# A nanobody against an EthD domain-containing protein

The target is an EthD domain-containing protein from the leotiomyceta fungi, and the sequence used may be a single domain of it. The site is mostly helical surface, together with neighbouring strands and loops.

Target sequence: MATVILQYPVGHDFDIEYYVKTHLPIADKVWGPEGLKSWEVIKLGGESPYQIYTVLKWESAAAFQKAAVSEGAKVVQDDVKNFTTAAPVLVFGEAVGAS

Starting nanobody (VHH): QVQLVESGGGLVQPGGSLRLSCAASGRGFSDYGMNWVRQPPGKGLEWVSGIMAGNGVTTYADSVEGRFTIIRDNDKKMVYLQMTSLKTEDTAVYYCAKGAFFDPDIGNLYEGQGTQVTVSS

Predicted structure:
Amino acid sequence: MATVILQYPVGHDFDIEYYVKTHLPIADKVWGPEGLKSWEVIKLGGESPYQIYTVLKWESAAAFQKAAVSEGAKVVQDDVKNFTTAAPVLVFGEAVGAS
Amino acid sequence: QVQLVESGGGLVQPGGSLRLSCAASGRGFSDYGMNWVRQPPGKGLEWVSGIMAGNGVTTYADSVEGRFTIIRDNDKKMVYLQMTSLKTEDTAVYYCAKGAFFDPDIGNLYEGQGTQVTVSS
Repeated sequence: MATVILQYPVGHDFDIEYYVKTHLPIADKVWGPEGLKSWEVIKLGGESPYQIYTVLKWESAAAFQKAAVSEGAKVVQDDVKNFTTAAPVLVFGEAVGAS
Repeated sequence: QVQLVESGGGLVQPGGSLRLSCAASGRGFSDYGMNWVRQPPGKGLEWVSGIMAGNGVTTYADSVEGRFTIIRDNDKKMVYLQMTSLKTEDTAVYYCAKGAFFDPDIGNLYEGQGTQVTVSS
């Protein structure tokens, strides 16, 4: 299981309602069969340089990278303009504990 | 916009080696992952290998693991695919592709013309 974190910087408009109710369901439909296991959207506050974290759980790092260049990825990518102008900073991780 | 230019393809015999290069232009190269994909004759695109931003984790399709190595050079904005023990089934047009999606500035995922690799006796 691989974790991908999308870190969206402050200083851009970000339509959270569209993202959660429309964009992530599109991504889930496209990538669920490709190995996307779950998603979680976290709204950040305070003095963080980021406003939104999206935590994606993938079957494997390979599944993620393969899905990222698939034909279906165009559908997800073309939808980004509908919720933000921010370019996320992607971080790859591995869960080392959870409840 | 990021532009990607592939090179280094050619004709080789089975068991041979080639090193493909991908030159990227634009900013933020070190912030996104890079991938190699290929299109065999008469078939669709097939993912070959990827390398993550940050920690540099590399991944490979089962069909190439142990034979191909993906390498990135952030200073030169280059990605390479070192191919060894080439087989006839590795014949394809090879493309490099940006792996950072959800980025509103990303254009076509496969922006280059690709580079032809032909493995034949």

All structures and effects on binding described here are computed predictions, not laboratory measurements. Numbering runs sequentially along each chain rather than following an antibody scheme. Each round edits the binder and compares the variant with the running best, which is replaced only when a variant ranks better.

## CDR3 and the sheet facing the target helix

Round 1 makes P104S in CDR3, the binder's third variable loop, where the proline rests against target V80, T85, A86 and A87. The variant ranks about the same and is not kept. Serine only grazes target Q77, binder F102 loses its backbone hydrogen bond to that residue, and binder I106 reaches target K74. The new contact may offset the losses.

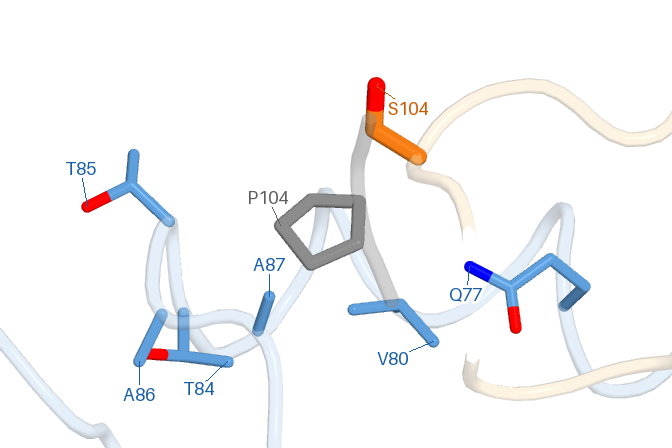
P104S beside target Q77, V80 and T84–A87, with the old side chain in gray, the new one in orange and target residues in blue. Throughout, dashed lines are the polar contacts of just the one model drawn; the discussion ignores those that don't recur across predictions.

Round 2 tests T59W just after CDR2. The threonine touches target A61 and A62 and hydrogen-bonds to target Q65. This variant ranks far worse, and no reliable pose emerges. Tryptophan lacks the hydroxyl and is probably too large to sit so close to the helix.

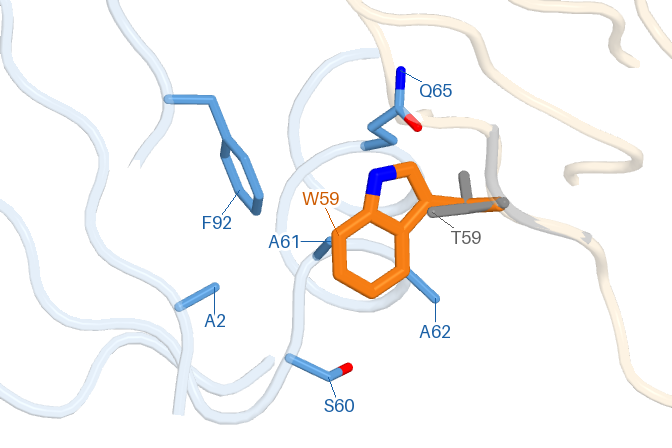
T59W overlaid on the parent design's pose, near target A61, A62, Q65 and F92.

In round 3, N35D changes a residue at the end of CDR1 that lies against target V69. The edit is predicted to be harmless but brings no gain, so asparagine stays. Aspartate keeps the contact, perhaps because the two side chains have nearly the same shape.

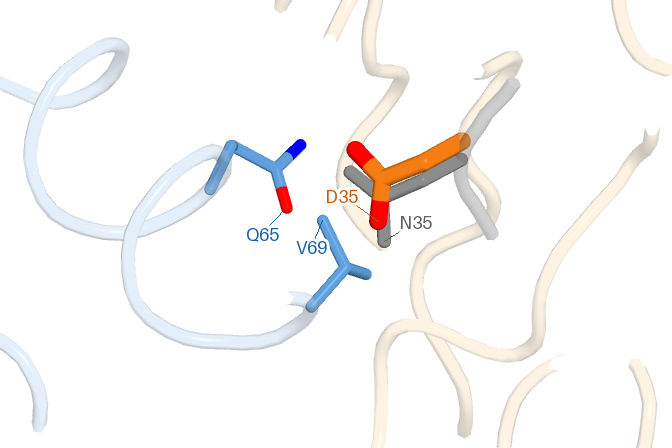
N35D with target Q65 and V69.

## CDR1, CDR2 and the start of CDR3

Round 4 combines D31R/M52F. Binder D31, in CDR1, has no steady contact, while M52, in CDR2, lies against target A61, F64, Q65 and F92. The modelled interaction gets stronger, and both edits enter the running best. Arginine just brushes target A87, and phenylalanine keeps the methionine's partners. An aromatic ring may suit the target's two phenylalanines, but neither edit can be credited alone.

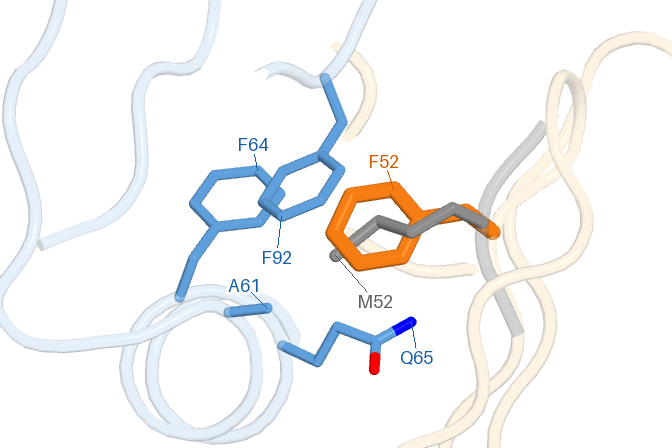
M52F among target A61, F64, Q65 and F92.

Round 5 makes G99Y at the base of CDR3, where glycine lightly touches target A68 and V69. The variant is predicted to bind more weakly. Tyrosine meets target F64, Q65 and A68 and hydrogen-bonds to that glutamine, but binder W47 loses target V69. The ring may make room for itself by shifting the binder along the helix.

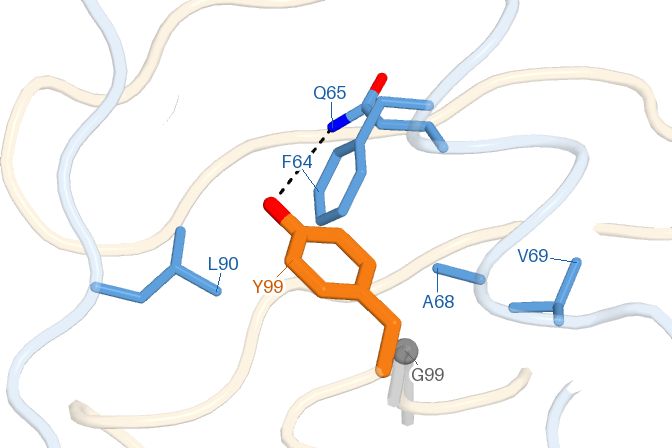
G99Y with target F64, Q65, A68, V69 and L90.

Round 6 tries G50V on the strand entering CDR2, where glycine only grazes target Q65. The edit is predicted to be very harmful, and the binder cannot be placed with confidence. A branched side chain probably fills space that the target glutamine needs.

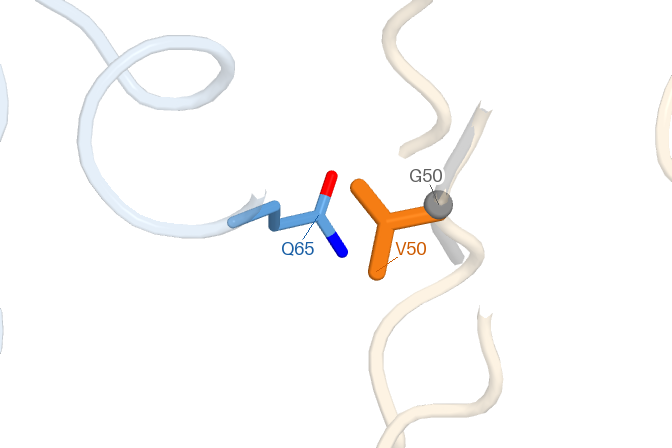
G50V overlaid on the parent design's pose, next to target Q65.

Round 7 pairs G50S/F101L. Binder G50 sits by target Q65, while F101, in CDR3, now touches target L90 and makes a backbone hydrogen bond to target Q77. The pair ranks far worse and gives no dependable pose. Crowding at position 50 would agree with round 6, although the leucine may contribute.

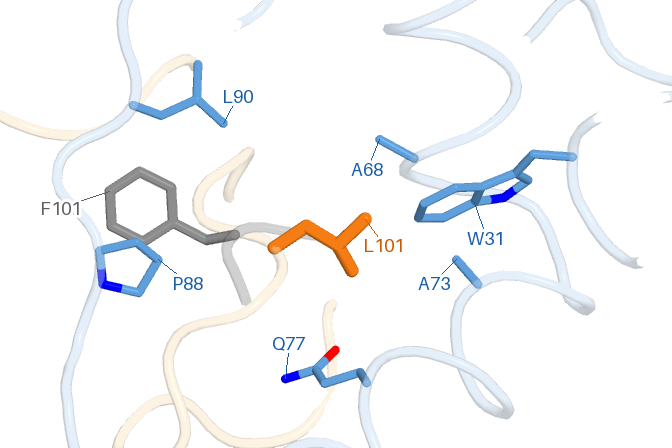
F101L with target W31, A68, Q77 and L90.

Round 8 makes F101D alone, replacing that same ring beside target L90 and Q77. The variant is predicted to bind more tightly and becomes the running best. Aspartate gives up the contact with target L90 but retains the backbone bond to target Q77. Binder G107 also gains a backbone bond to that glutamine, and binder L109 reaches target A73. Position 101 seems to work through its backbone, and a small polar side chain may let the loop settle better.

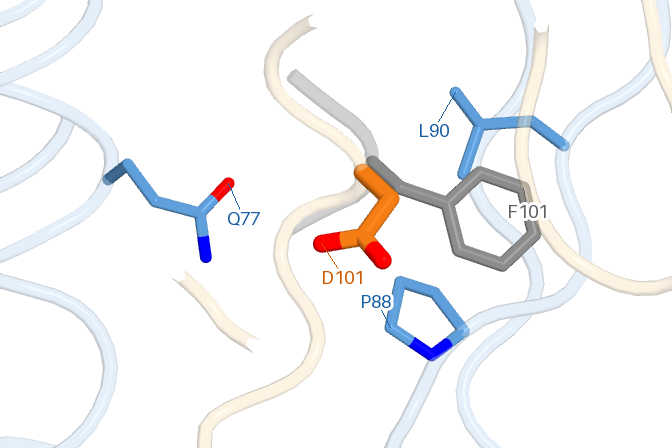
F101D with target Q77, P88 and L90.

Round 9 introduces G50D/G107K. The first glycine borders target Q65, and the second supplies the new backbone bond to target Q77. The modelled interaction gets much weaker, with no reliable pose to inspect. Every replacement of binder G50 so far has fared similarly, which suggests crowding, but the lysine's share is unknown.

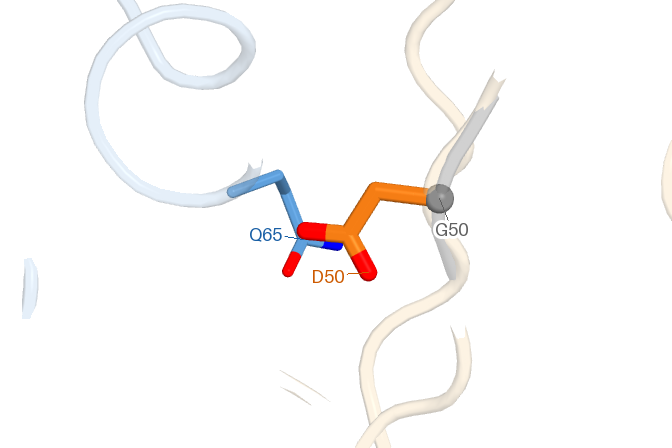
G50D overlaid on the parent design's pose, beside target Q65.

## The surface around target Q65

Round 10 tests I51F in CDR2, where isoleucine makes only glancing contact with target Q65. The ranking is essentially unchanged, and isoleucine stays. Phenylalanine is just as peripheral, although binder T59 loses target A62. This side chain probably points away from the interface.

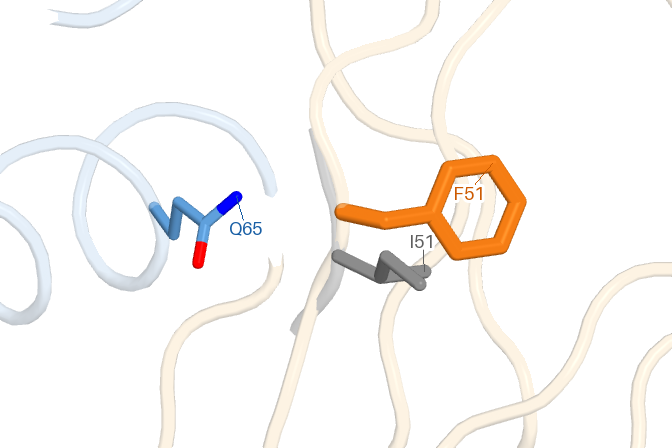
I51F near target Q65.

Round 11 makes N35L, replacing the asparagine that touches target V69. The variant ranks far worse. Leucine lies against target Q65 instead, and binder V37 and W47 take up target V69. Hydrogen bonds are lost between binder N55 and target F92 and between the backbones of binder A100 and target A68. Since aspartate is tolerated, a compact polar group here may help keep the binder aligned.

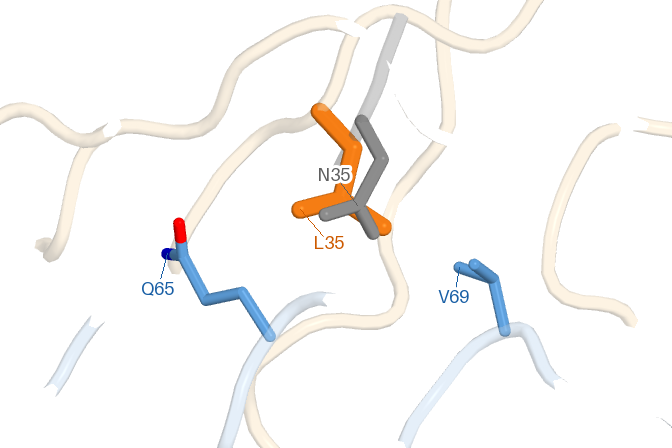
N35L with target Q65 and V69.

In round 12, F52G removes a ring that contacts target V4, F64, Q65 and F92. The edit is predicted to be helpful and is carried forward. Glycine hardly reaches target Q65 and F92, but binder V57 gains a backbone hydrogen bond to that glutamine, and binder L109 meets target Q77. Glycine's flexibility may let CDR2 settle in a way that outweighs the lost packing.

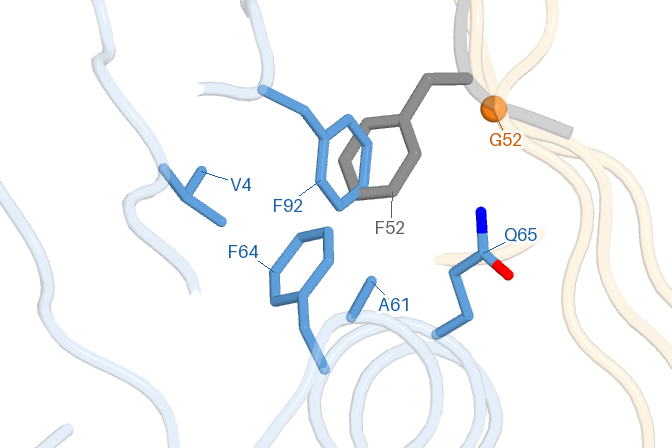
F52G with target V4, A61, F64, Q65 and F92.

## CDR2 and CDR3 across the target's helices and strands

Round 13 makes F102I in CDR3. The phenylalanine sits among target L6, W31, F64, V80, P88 and L90, with a backbone hydrogen bond to target Q77. The variant is predicted to bind far more weakly, and its placement is uncertain. Isoleucine is also hydrophobic, but its short, branched shape probably cannot fill this pocket as a flat ring does.

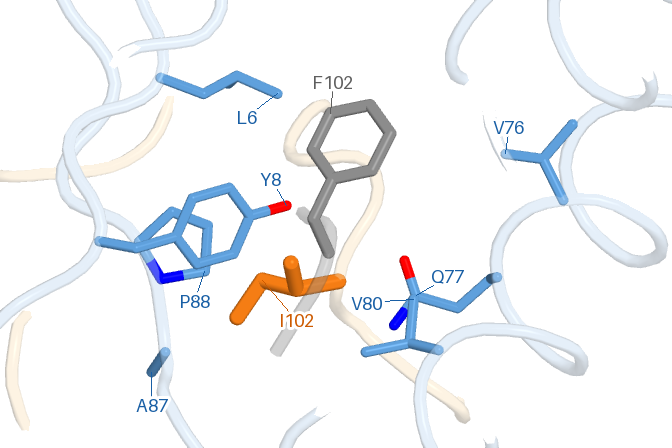
F102I with target L6, Y8, V76, Q77, V80 and P88.

Round 14 combines G52I/D101S. Binder G52 skims target Q65 and F92, and binder D101 bonds through its backbone to target Q77. The variant ranks worse. Serine preserves that bond, while isoleucine contacts target Q65, L90, V91 and F92. Binder V57 loses the hydrogen bond gained in round 12, which points toward position 52, though the two edits are not separated.

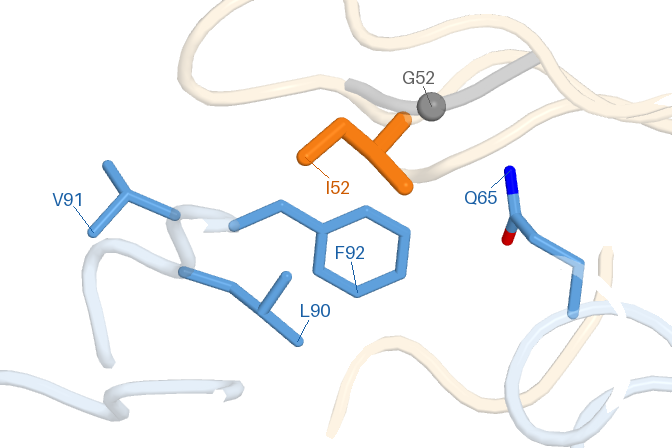
G52I with target Q65, L90, V91 and F92.

Round 15 tries T59F. The threonine now rests against target A61, A62 and Q65, still hydrogen-bonding to the last. The edit is predicted to be severely harmful, leaving no trustworthy pose. As with tryptophan, the likely cause is a bulky ring where a small hydrogen-bonding group fits.

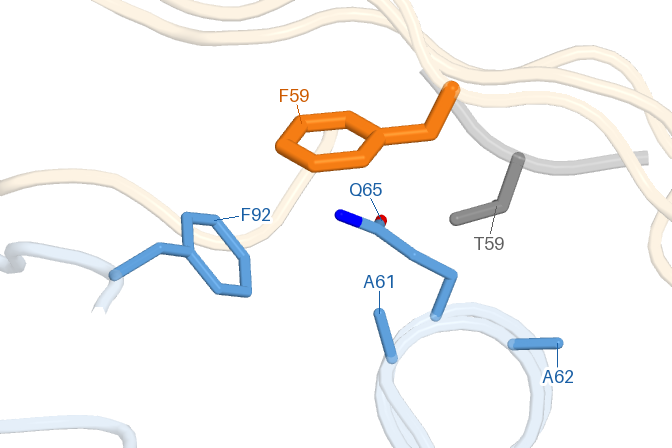
T59F with target A61, A62, Q65 and F92.

## CDR3 from base to tip

Round 16 makes L109E near the end of CDR3, where leucine lies across target V69, A73, K74 and Q77. The modelled interaction gets weaker. Glutamate holds no steady contact, and binder F102 loses target F64. Despite the nearby lysine, this patch seems to favor nonpolar packing over a complementary charge.

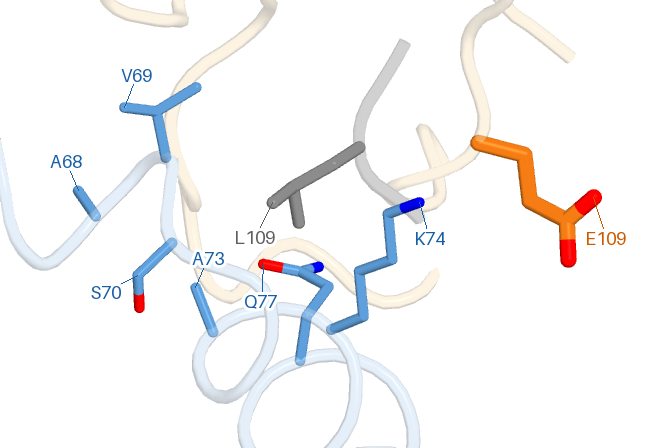
L109E with target V69, A73, K74 and Q77.

In round 17, G99A adds a methyl group where glycine skims target A68 and V69. The variant ranks far worse and yields no convincing pose. With tyrosine also ranking lower, the loop may need glycine's small size or backbone freedom. The contacts do not explain why alanine costs more.

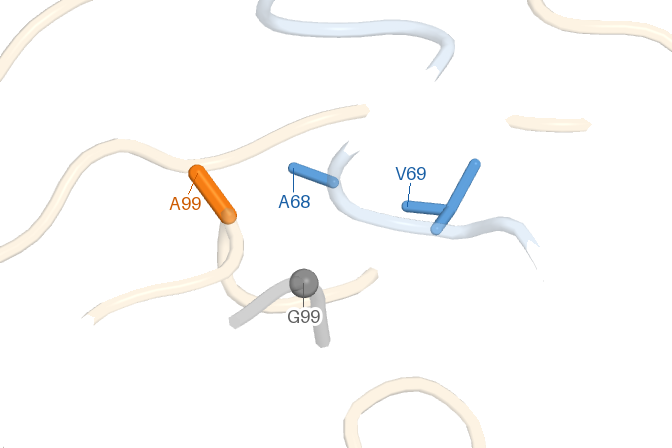
G99A with target A68 and V69.

Round 18 pairs R31K/F102I. The arginine only brushes target A87, whereas the phenylalanine fills the pocket described in round 13. Predicted binding is much weaker, again without a reliable pose. F102I alone produces a comparable drop, so little can be inferred about lysine.

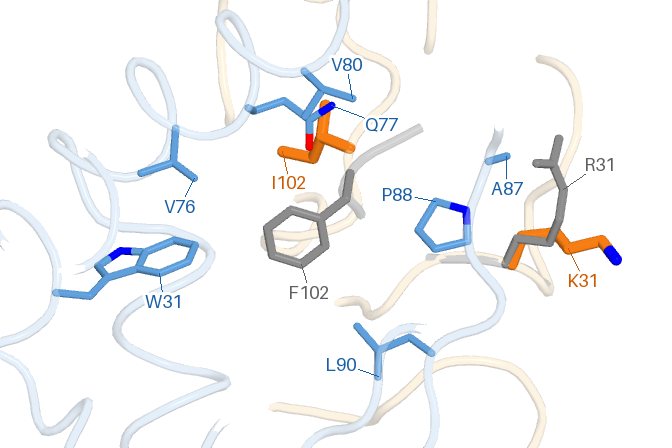
R31K/F102I overlaid on the parent design's pose, with target W31, V80, A87, P88 and L90.

Round 19 applies P104S to the present running best, in which the proline touches target V80, T85 and A86. This time the variant ranks worse. Serine contacts target K81 instead, binder F102 gains target V76, and binder L109 loses target Q77. The contrast with round 1 suggests that proline's packing or rigidity matters more once the surrounding loops have changed.

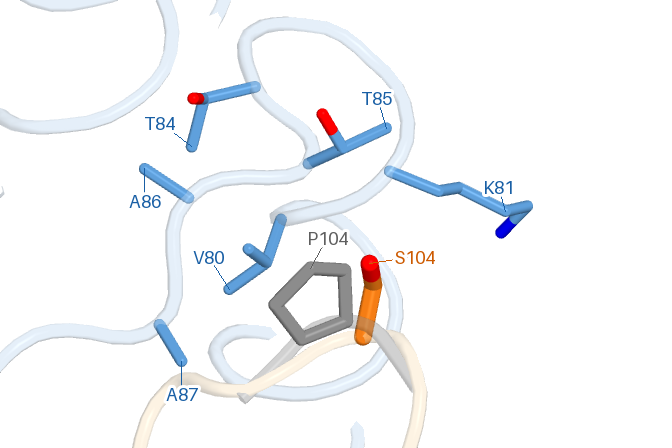
P104S with target V80, K81 and T84–A87.

## What the target wants from a binder

The best design overall comes from round 12 and carries D31R/M52G/F101D relative to the start. It ranks far better than the starting nanobody, and its interface is predicted with moderate confidence.

Final sequence: QVQLVESGGGLVQPGGSLRLSCAASGRGFSRYGMNWVRQPPGKGLEWVSGIGAGNGVTTYADSVEGRFTIIRDNDKKMVYLQMTSLKTEDTAVYYCAKGADFDPDIGNLYEGQGTQVTVSS

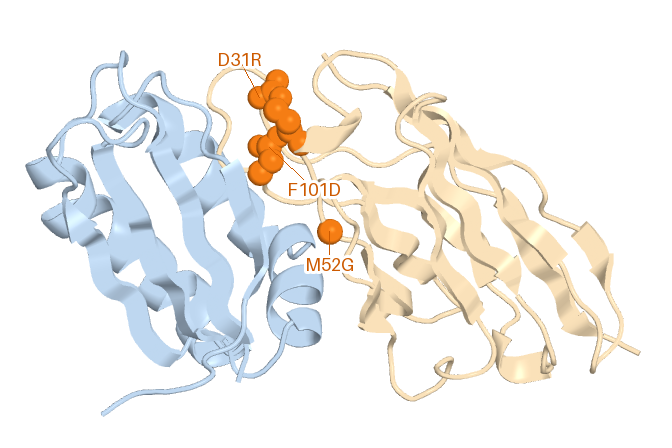
The whole final complex, with the target in pale blue, the binder in pale orange and side chains that differ from the start as orange spheres.

In CDR3, the predictions favor an aromatic anchor, binder F102, in the pocket lined by target L6, W31, F64, V80, P88 and L90. Backbone hydrogen bonds from binder residues 101–103 engage target Q77, and aspartate serves better than phenylalanine at 101. A proline at binder position 104 and a nonpolar leucine at 109 supply the flanking contacts.

Along the target helix bearing Q65 and V69, the predictions favor small binder residues: glycine at 50, 52 and 99, a hydrogen-bonding threonine at 59, and asparagine or aspartate at 35. Binder position 51 tolerates a ring, and the separate value of R31 remains unresolved.

The binder changes to avoid are side chains at 50 or 99, aromatic bulk at 59, leucine at 35, isoleucine at 102 and glutamate at 109. In these models, extra side-chain contact does not ensure a better rank, and a close fit that preserves backbone hydrogen bonds appears to matter more.